The starting design was an 85-residue helical minibinder modelled against a protein identified as Repressor.

Target sequence: MNKNKLLGTIKLKGLTVKAVLKRVNDDGINLTSSTFYKGLRDERPFKTNEIKALAKVIPLTRSETMDIFFTTEES

Starting binder sequence: SEIARKAEMRKLLGQVRRAAAAVKKHKGSEAKLYYFIKKQFQLLALAKSDEEIDKIQAIAEKLVDPEHLDDVKDLADIFKASRKN

Predicted starting complex, target first:
């Protein structure tokens, strides 16, 4: 996944990671700070319900969601 | 072109079918599940309407065990959601 694009988009929306995670958890999806940062490091792939919740609350477009979560690294 | 899009969709659908079979064969494999999710997402990205999304979702639901039905539904929902106004 593209860590810099996710974090950059959150910042552009005027949000913090803390605020985003609060919104996700308020929607009933359990996503802790620890699990979120594991996902950013590609240590644990984000689950589909987590991707859906993140795309909803930031919000992300279809294109941004594709580019952040499902783009393979390319030179 | 529409012909190229449909050809790529058929190719990706074949990949989704094989990936779903691998998930079923290798129960509990997070790697096989992630690969299936990736291919299903790529296929959904080619859809131009909710009707095409629904068809893609329905095919995938027939391919996976019940424990993965929520994943298939969530993937389709990502492509039906629009940005808030």
């Amino acid at each position: 996944m593209n860590k810099n694009k996710l974090l950059g988009t959150i910042k552009l929306k005027g949000l913090t990671v803390k605020a985003v995670l609060k919104r996700v958890n308020d929607d009933g999806i359990n996503l802790t700070s620890s699990t979120f940062y594991k996902g950013l490091r590609d240590e644990r792939p984000f689950k589909t319900n987590e991707i859906k919740a993140l795309a909803k609350v930031i919000p992300l477009t279809r294109s941004e969601t594709m580019d952040i979560f499902f783009t393979t690294e390319e030179s | 072109s529409e012909i190229a899009r449909k050809a790529e969709m058929r190719k990706l659908l074949g990949q989704v079918r094989r990936a779903a079979a691998a998930v079923k064969k290798h129960k509990g494999s997070e790697a096989k599940l992630y690969y299936f999710i990736k291919k299903q997402f790529q296929l959904l990205a080619l859809a131009k309407s909710d009707e095409e999304i629904d068809k893609i979702q329905a095919i995938a639901e027939k391919l996976v065990d019940p424990e993965h039905l929520d994943d298939v539904k969530d993937l389709a929902d990502i492509f039906k959601a629009s940005r808030k106004n």

From binder helix 2, Y34 rested on target P45, I37 on T48 and F70, and F41 on T65, M66 and F70. From helix 4, D71 hydrogen-bonded to target T48, D74 and D77 formed salt bridges with target K52, I78 lay against target I51 and K52, and F79 met target R62. All structures and changes in binding described here were computational predictions, untested by experiment. Mutations always refer to the binder, and each variant was compared with the current lead, initially the starting design.

## Step 1: Y34W/R83L

Y34W/R83L was expected to leave binding about the same and was not kept. W34 reached beyond target P45 to F46, K47, I51 and F70, while position 83 exchanged a marginal contact with target L60 for packing on R62. The broader contact brought the pair no net advantage.

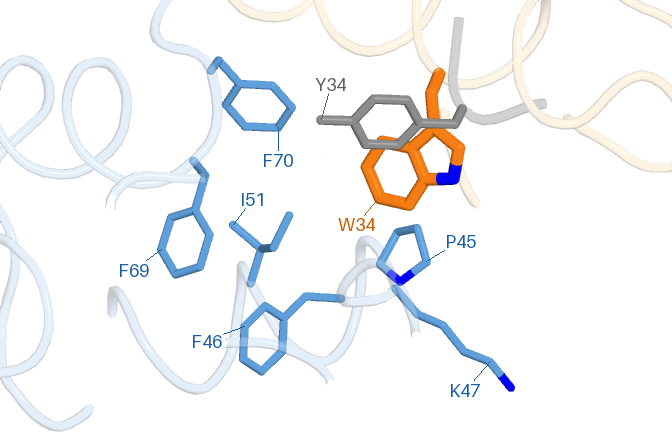
Y34W, with the old side chain gray, the new one orange, and target residues including P45, F46, K47, I51 and F70 blue. In every panel, a dashed line is a polar contact in that particular model; only those that persist from model to model count as bonds in the text.

## Step 2: Y34Q

Y34Q was expected to help, and the variant became the current lead. Glutamine lay against target P45 as tyrosine had, so the local contacts did not explain the gain. The benefit may have been indirect, since binder D74 acquired hydrogen bonds to target T48 and the N49 backbone.

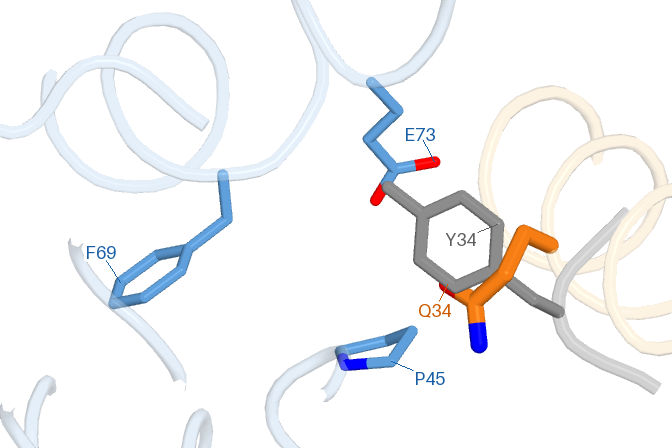
Y34Q beside target P45, F69 and E73.

## Step 3: D71T

D71T was expected to hurt binding and was set aside. Threonine still touched target T48 but lacked the aspartate's hydrogen bond to it, a plausible cause of the decline. Binder I37 also lost contact with target F70.

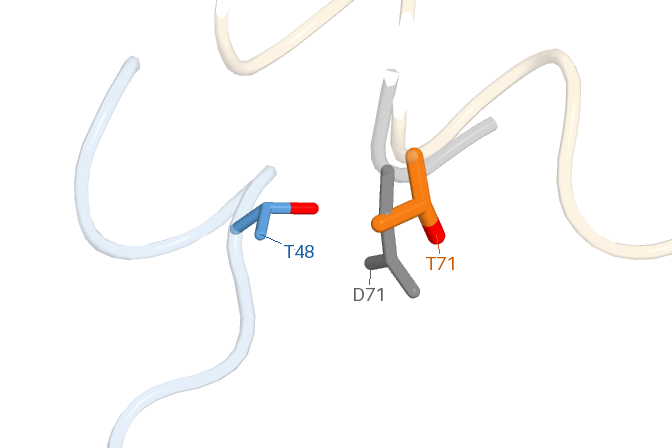
D71T beside target T48.

## Step 4: I78R

I78R was expected to hurt greatly. Isoleucine had packed against target K52, whereas the variant could not be placed reliably on the target. A long, positive side chain probably fitted poorly beside that lysine.

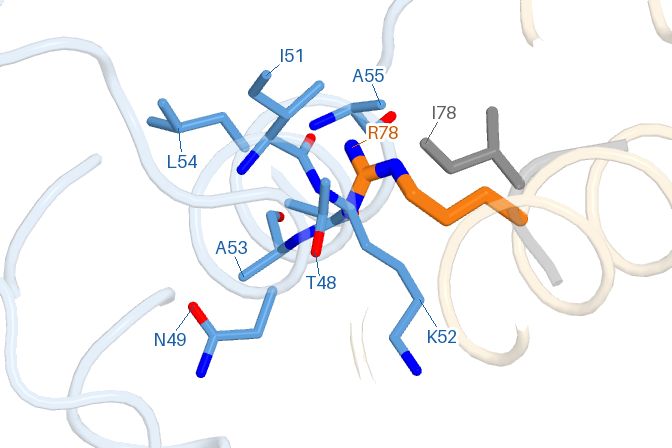
I78R laid onto the earlier design's pose, with target residues including I51, K52 and A55.

## Step 5: D74L

D74L was expected to hurt binding severely. Aspartate had hydrogen-bonded to target T48 and the N49 backbone and paired with K52. A leucine side chain can do none of this, which may explain why no dependable binding arrangement emerged.

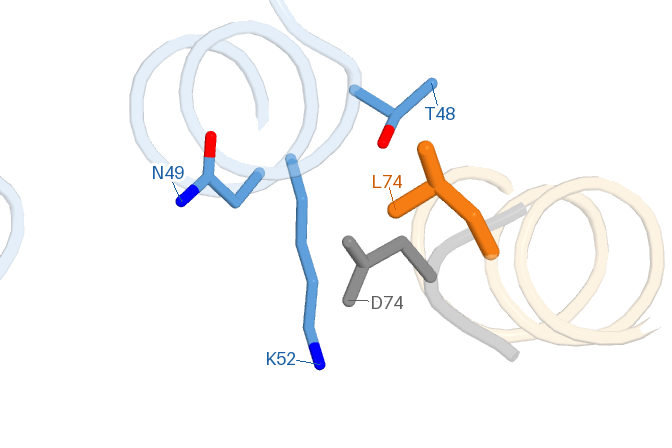
D74L with target T48, N49 and K52.

## Step 6: A31R/K38L

Together, A31R/K38L were expected to hurt, and neither was retained. Position 31 had no consistent target contact before or after, and position 38 only grazed target F70 as either residue. The contacts did not account for the loss.

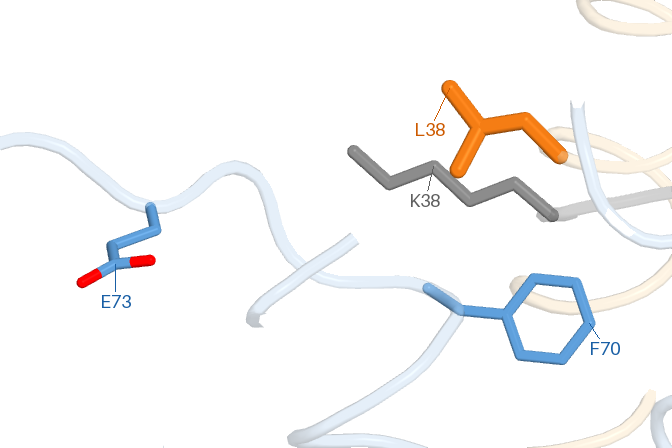
K38L near target F70 and E73.

## Step 7: D74E

D74E was expected to hurt despite preserving the charge. Glutamate kept only the packing on target T48, giving up the aspartate's hydrogen bonds and its salt bridge with target K52. Binder D71 also lost its bond to T48, suggesting that the extra methylene disturbed a closely spaced polar network.

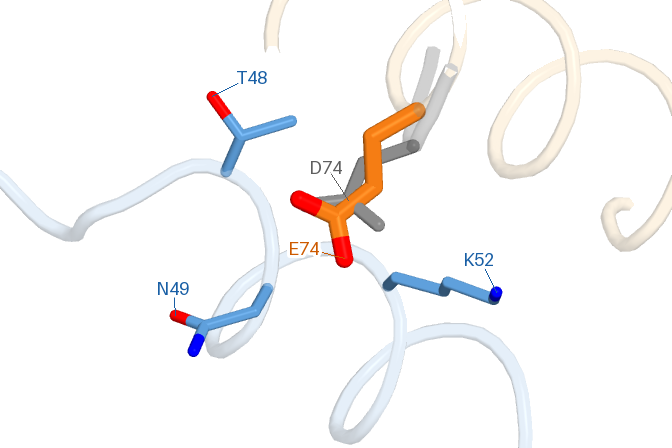
D74E with target T48, N49 and K52.

## Step 8: I37M

I37M was expected to hurt binding. Isoleucine had spanned target T48 and F70, but methionine touched only T48, and the hydrogen bonds from binder D74 disappeared. The branched side chain apparently fitted this space better than a flexible, linear one.

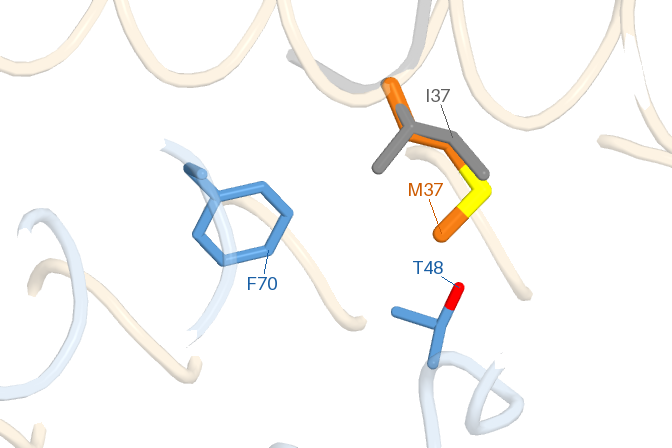
I37M with target T48 and F70.

## Step 9: D74N

D74N was expected to help and joined Y34Q in the current lead. Asparagine retained the hydrogen bond to target T48 and the packing on T48, N49 and K52, but lost the salt bridge and the N49 backbone bond. No new contact explained the gain. Alongside D74L and D74E, it suggested that a short polar side chain mattered more than negative charge.

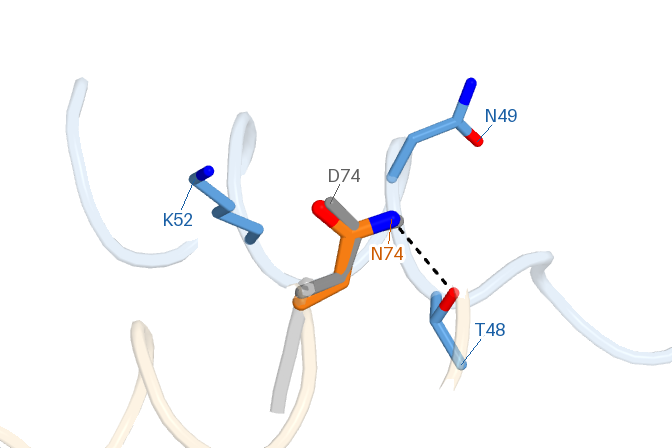
D74N with target T48, N49 and K52.

## Step 10: F41H

F41H was expected to hurt and was dropped. Phenylalanine had covered target T65, M66 and F70, while histidine reached only F70. Its smaller, more polar ring was probably a poorer match for this largely nonpolar patch.

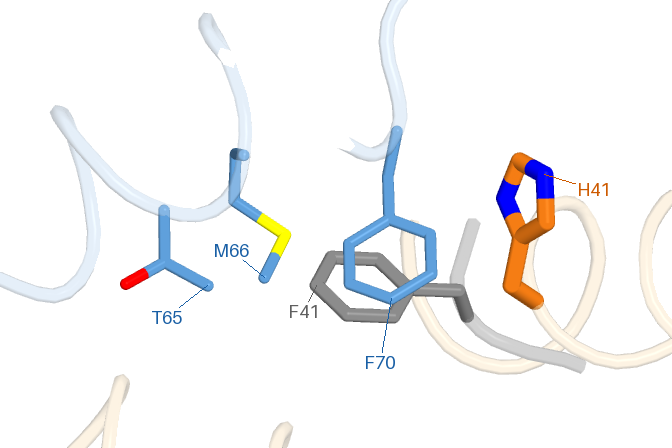
F41H with target T65, M66 and F70.

## Step 11: F41R

F41R was expected to hurt substantially. Arginine likewise kept target F70 while losing T65 and M66, and the binder shifted, bringing its I78 and F79 onto F70. A flexible, charged side chain seemed even less suited to the patch than histidine.

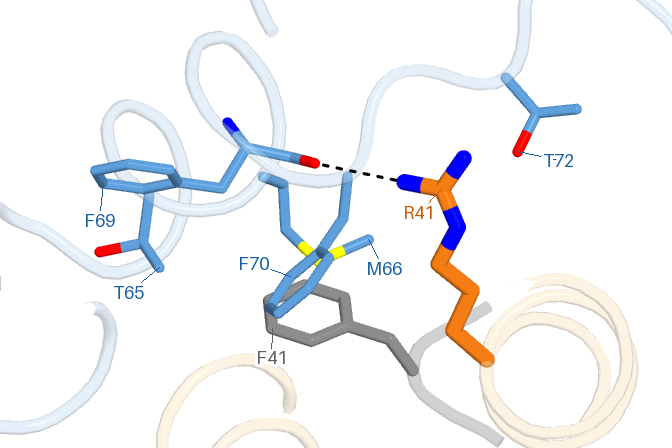
F41R with target T65, M66, F69, F70 and T72.

## Step 12: F79A/S82T

F79A/S82T was expected to help greatly, and both mutations entered the current lead. A79 gave up the phenylalanine's packing on target R62 but kept the backbone hydrogen bond. Where S82 had made no lasting contact, T82 packed against target T61, R62 and T65 and formed a backbone-to-backbone hydrogen bond with R62.

Helix 2 also gained contacts, with K38 and Q42 engaging target F70 and A45 packing on target R62. Removing the bulky ring may have let the binder settle closer, although neither mutation was tested alone.

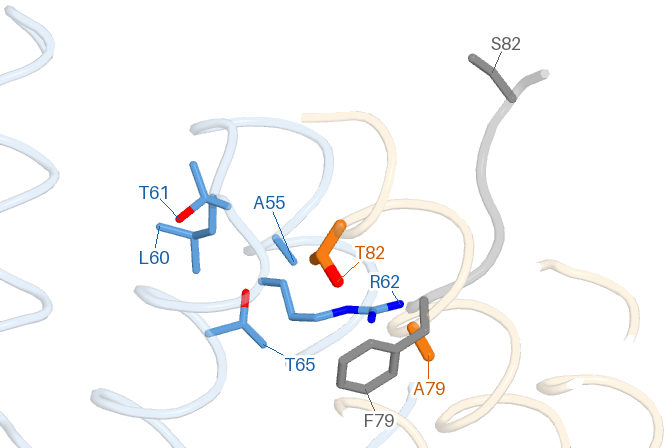
F79A/S82T, with the old binder laid onto the new pose, beside target A55, L60, T61, R62 and T65.

## Step 13: F41H

Repeated in the new background, F41H was again expected to hurt. Histidine now held target M66 as well as F70 but still missed T65, and binder A45 no longer packed on target R62. The preference for phenylalanine thus held in both backgrounds.

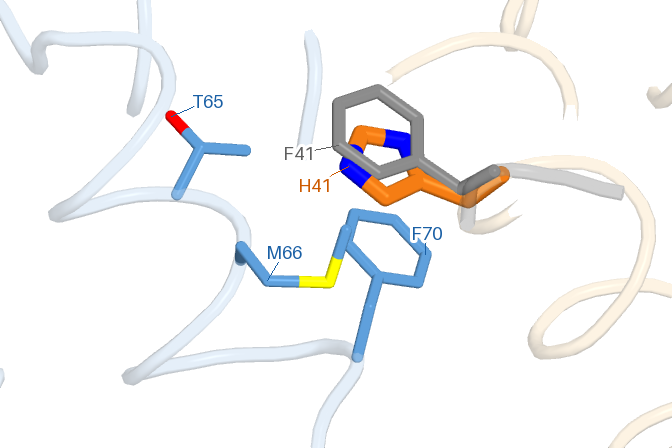
F41H beside target T65, M66 and F70.

## Step 14: L75V

Little change in binding was expected from L75V, and leucine was retained. Valine kept target T48 but fell short of F70. New contacts may have compensated, as binder I78 reached target F70 and binder Y35 and Q42 reached target T72.

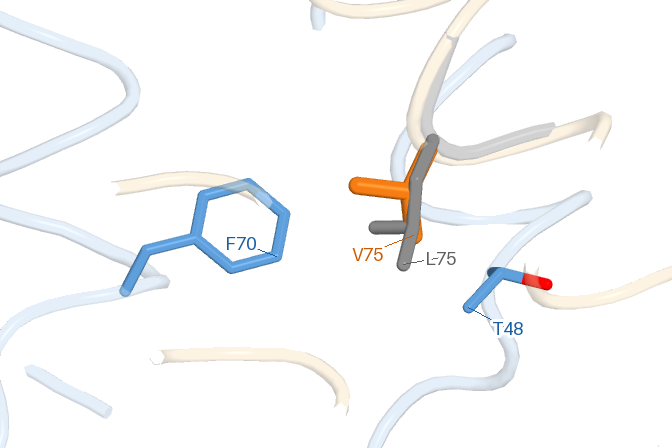
L75V with target T48 and F70.

## Step 15: A47E

A47E was expected to hurt severely. In the loop after helix 2, the alanine's backbone had hydrogen-bonded to target R62, whereas the variant's placement was uncertain. Although glutamate could in principle pair with arginine, its size or charge may have disrupted the loop.

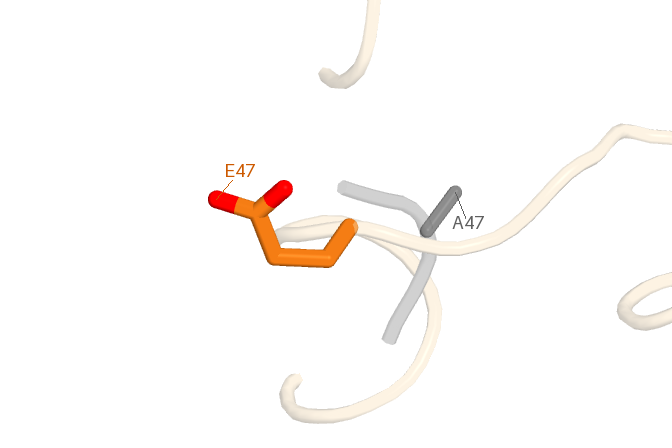
A47E, with no target residue near enough to be drawn.

## Step 16: L44Q/L75Y

L44Q/L75Y was expected to hurt greatly. L44 in helix 2 had only brushed target R62, while L75 had rested on target T48 and F70. No well-defined complex was obtained. Added polarity at 44 or bulk at 75 could have disturbed packing, but their effects could not be separated.

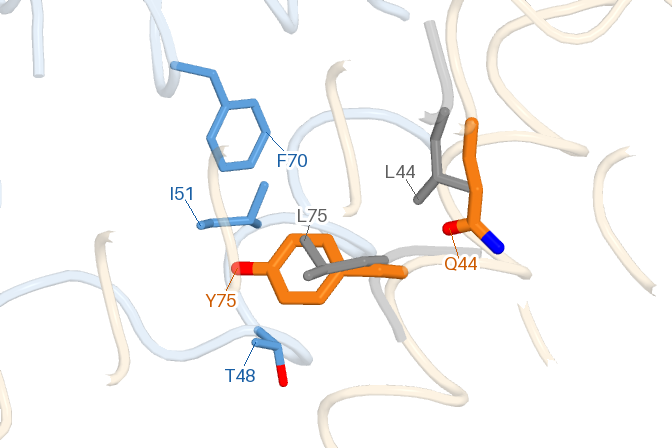
L44Q/L75Y with target T48, I51 and F70.

## Step 17: I78Y

I78Y was expected to hurt binding markedly. Tyrosine kept target K52 but left I51, extending to A55, R62 and T65 and hydrogen-bonding to the last. Meanwhile, binder Q42 lost its bond to target F70, and binder A45 and A47 lost contacts with R62. The large ring seemingly displaced interactions more valuable than those it made.

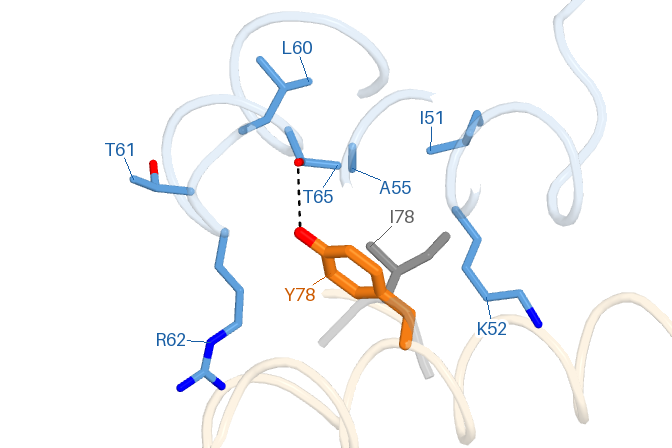
I78Y with target residues including I51, K52, A55, R62 and T65.

## Step 18: A45L/I53L

The pair A45L/I53L was expected to hurt substantially. L45 added packing on target M66 but lost the alanine's backbone bond to target R62, and binder A47 and T82 lost theirs too. Position 53, in helix 3, gave up a faint contact with R62. Crowding by L45 was a plausible cause, though it was not isolated.

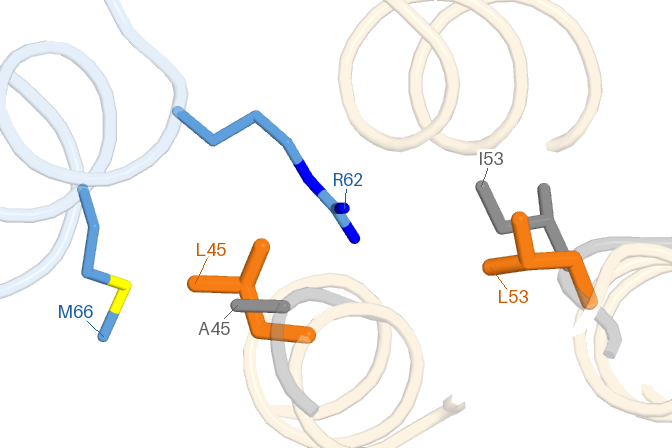
A45L/I53L with target R62 and M66.

## Step 19: K38F/I78Q

K38F/I78Q was expected to hurt severely and was not kept. K38 had lain against target F70 and hydrogen-bonded to T72, while I78 had packed on target I51 and K52. The variant could not be positioned with confidence. Loss of nonpolar packing at 78 would fit the other results there, but K38F may also have contributed.

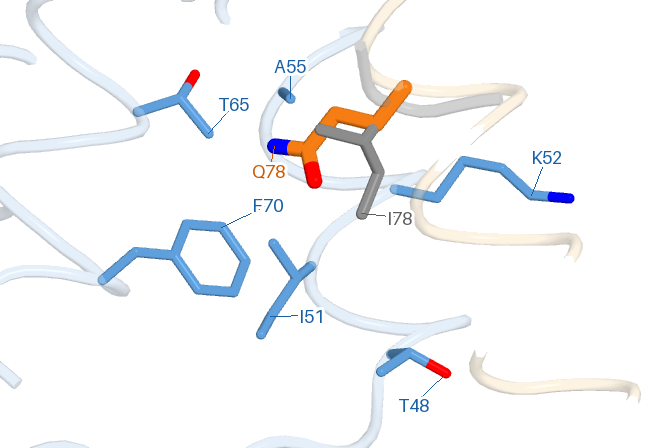
I78Q laid onto the earlier design's pose, with target T48, I51, K52, A55, T65 and F70.

## The final design and the target's preferences

The best design came from step 12 and carried Y34Q/D74N/F79A/S82T. It was predicted to bind far better than the start, with a confidently modelled interface.

Final binder sequence: SEIARKAEMRKLLGQVRRAAAAVKKHKGSEAKLQYFIKKQFQLLALAKSDEEIDKIQAIAEKLVDPEHLDDVKNLADIAKATRKN

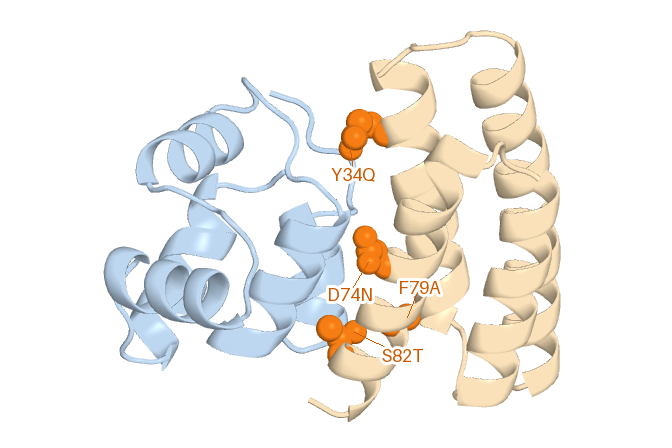
The final complex, with the target pale blue, the binder pale orange and the side chains of Y34Q/D74N/F79A/S82T as orange spheres.

The predictions favored a nonpolar center on binder helices 2 and 4: phenylalanine at 41 over target T65, M66 and F70, isoleucine at 37 between T48 and F70, and isoleucine at 78 against I51 and K52. Position 75 accepted leucine or valine. Beside this center they favored polar side chains, with glutamine at 34 near target P45, and aspartate at 71 and asparagine at 74 hydrogen-bonding to target T48. Around target R62, they favored small residues bonding through the backbone, namely alanine at 45 and 47 and the combination of A79 with T82.

The changes to avoid, by these predictions, were polar or charged replacements at 41, bulk or charge at 78, a longer or nonpolar side chain at 74, and probably larger residues at 45 and 47. Additional contacts were no guarantee of better predicted binding, particularly when they cost the backbone hydrogen bonds to target R62.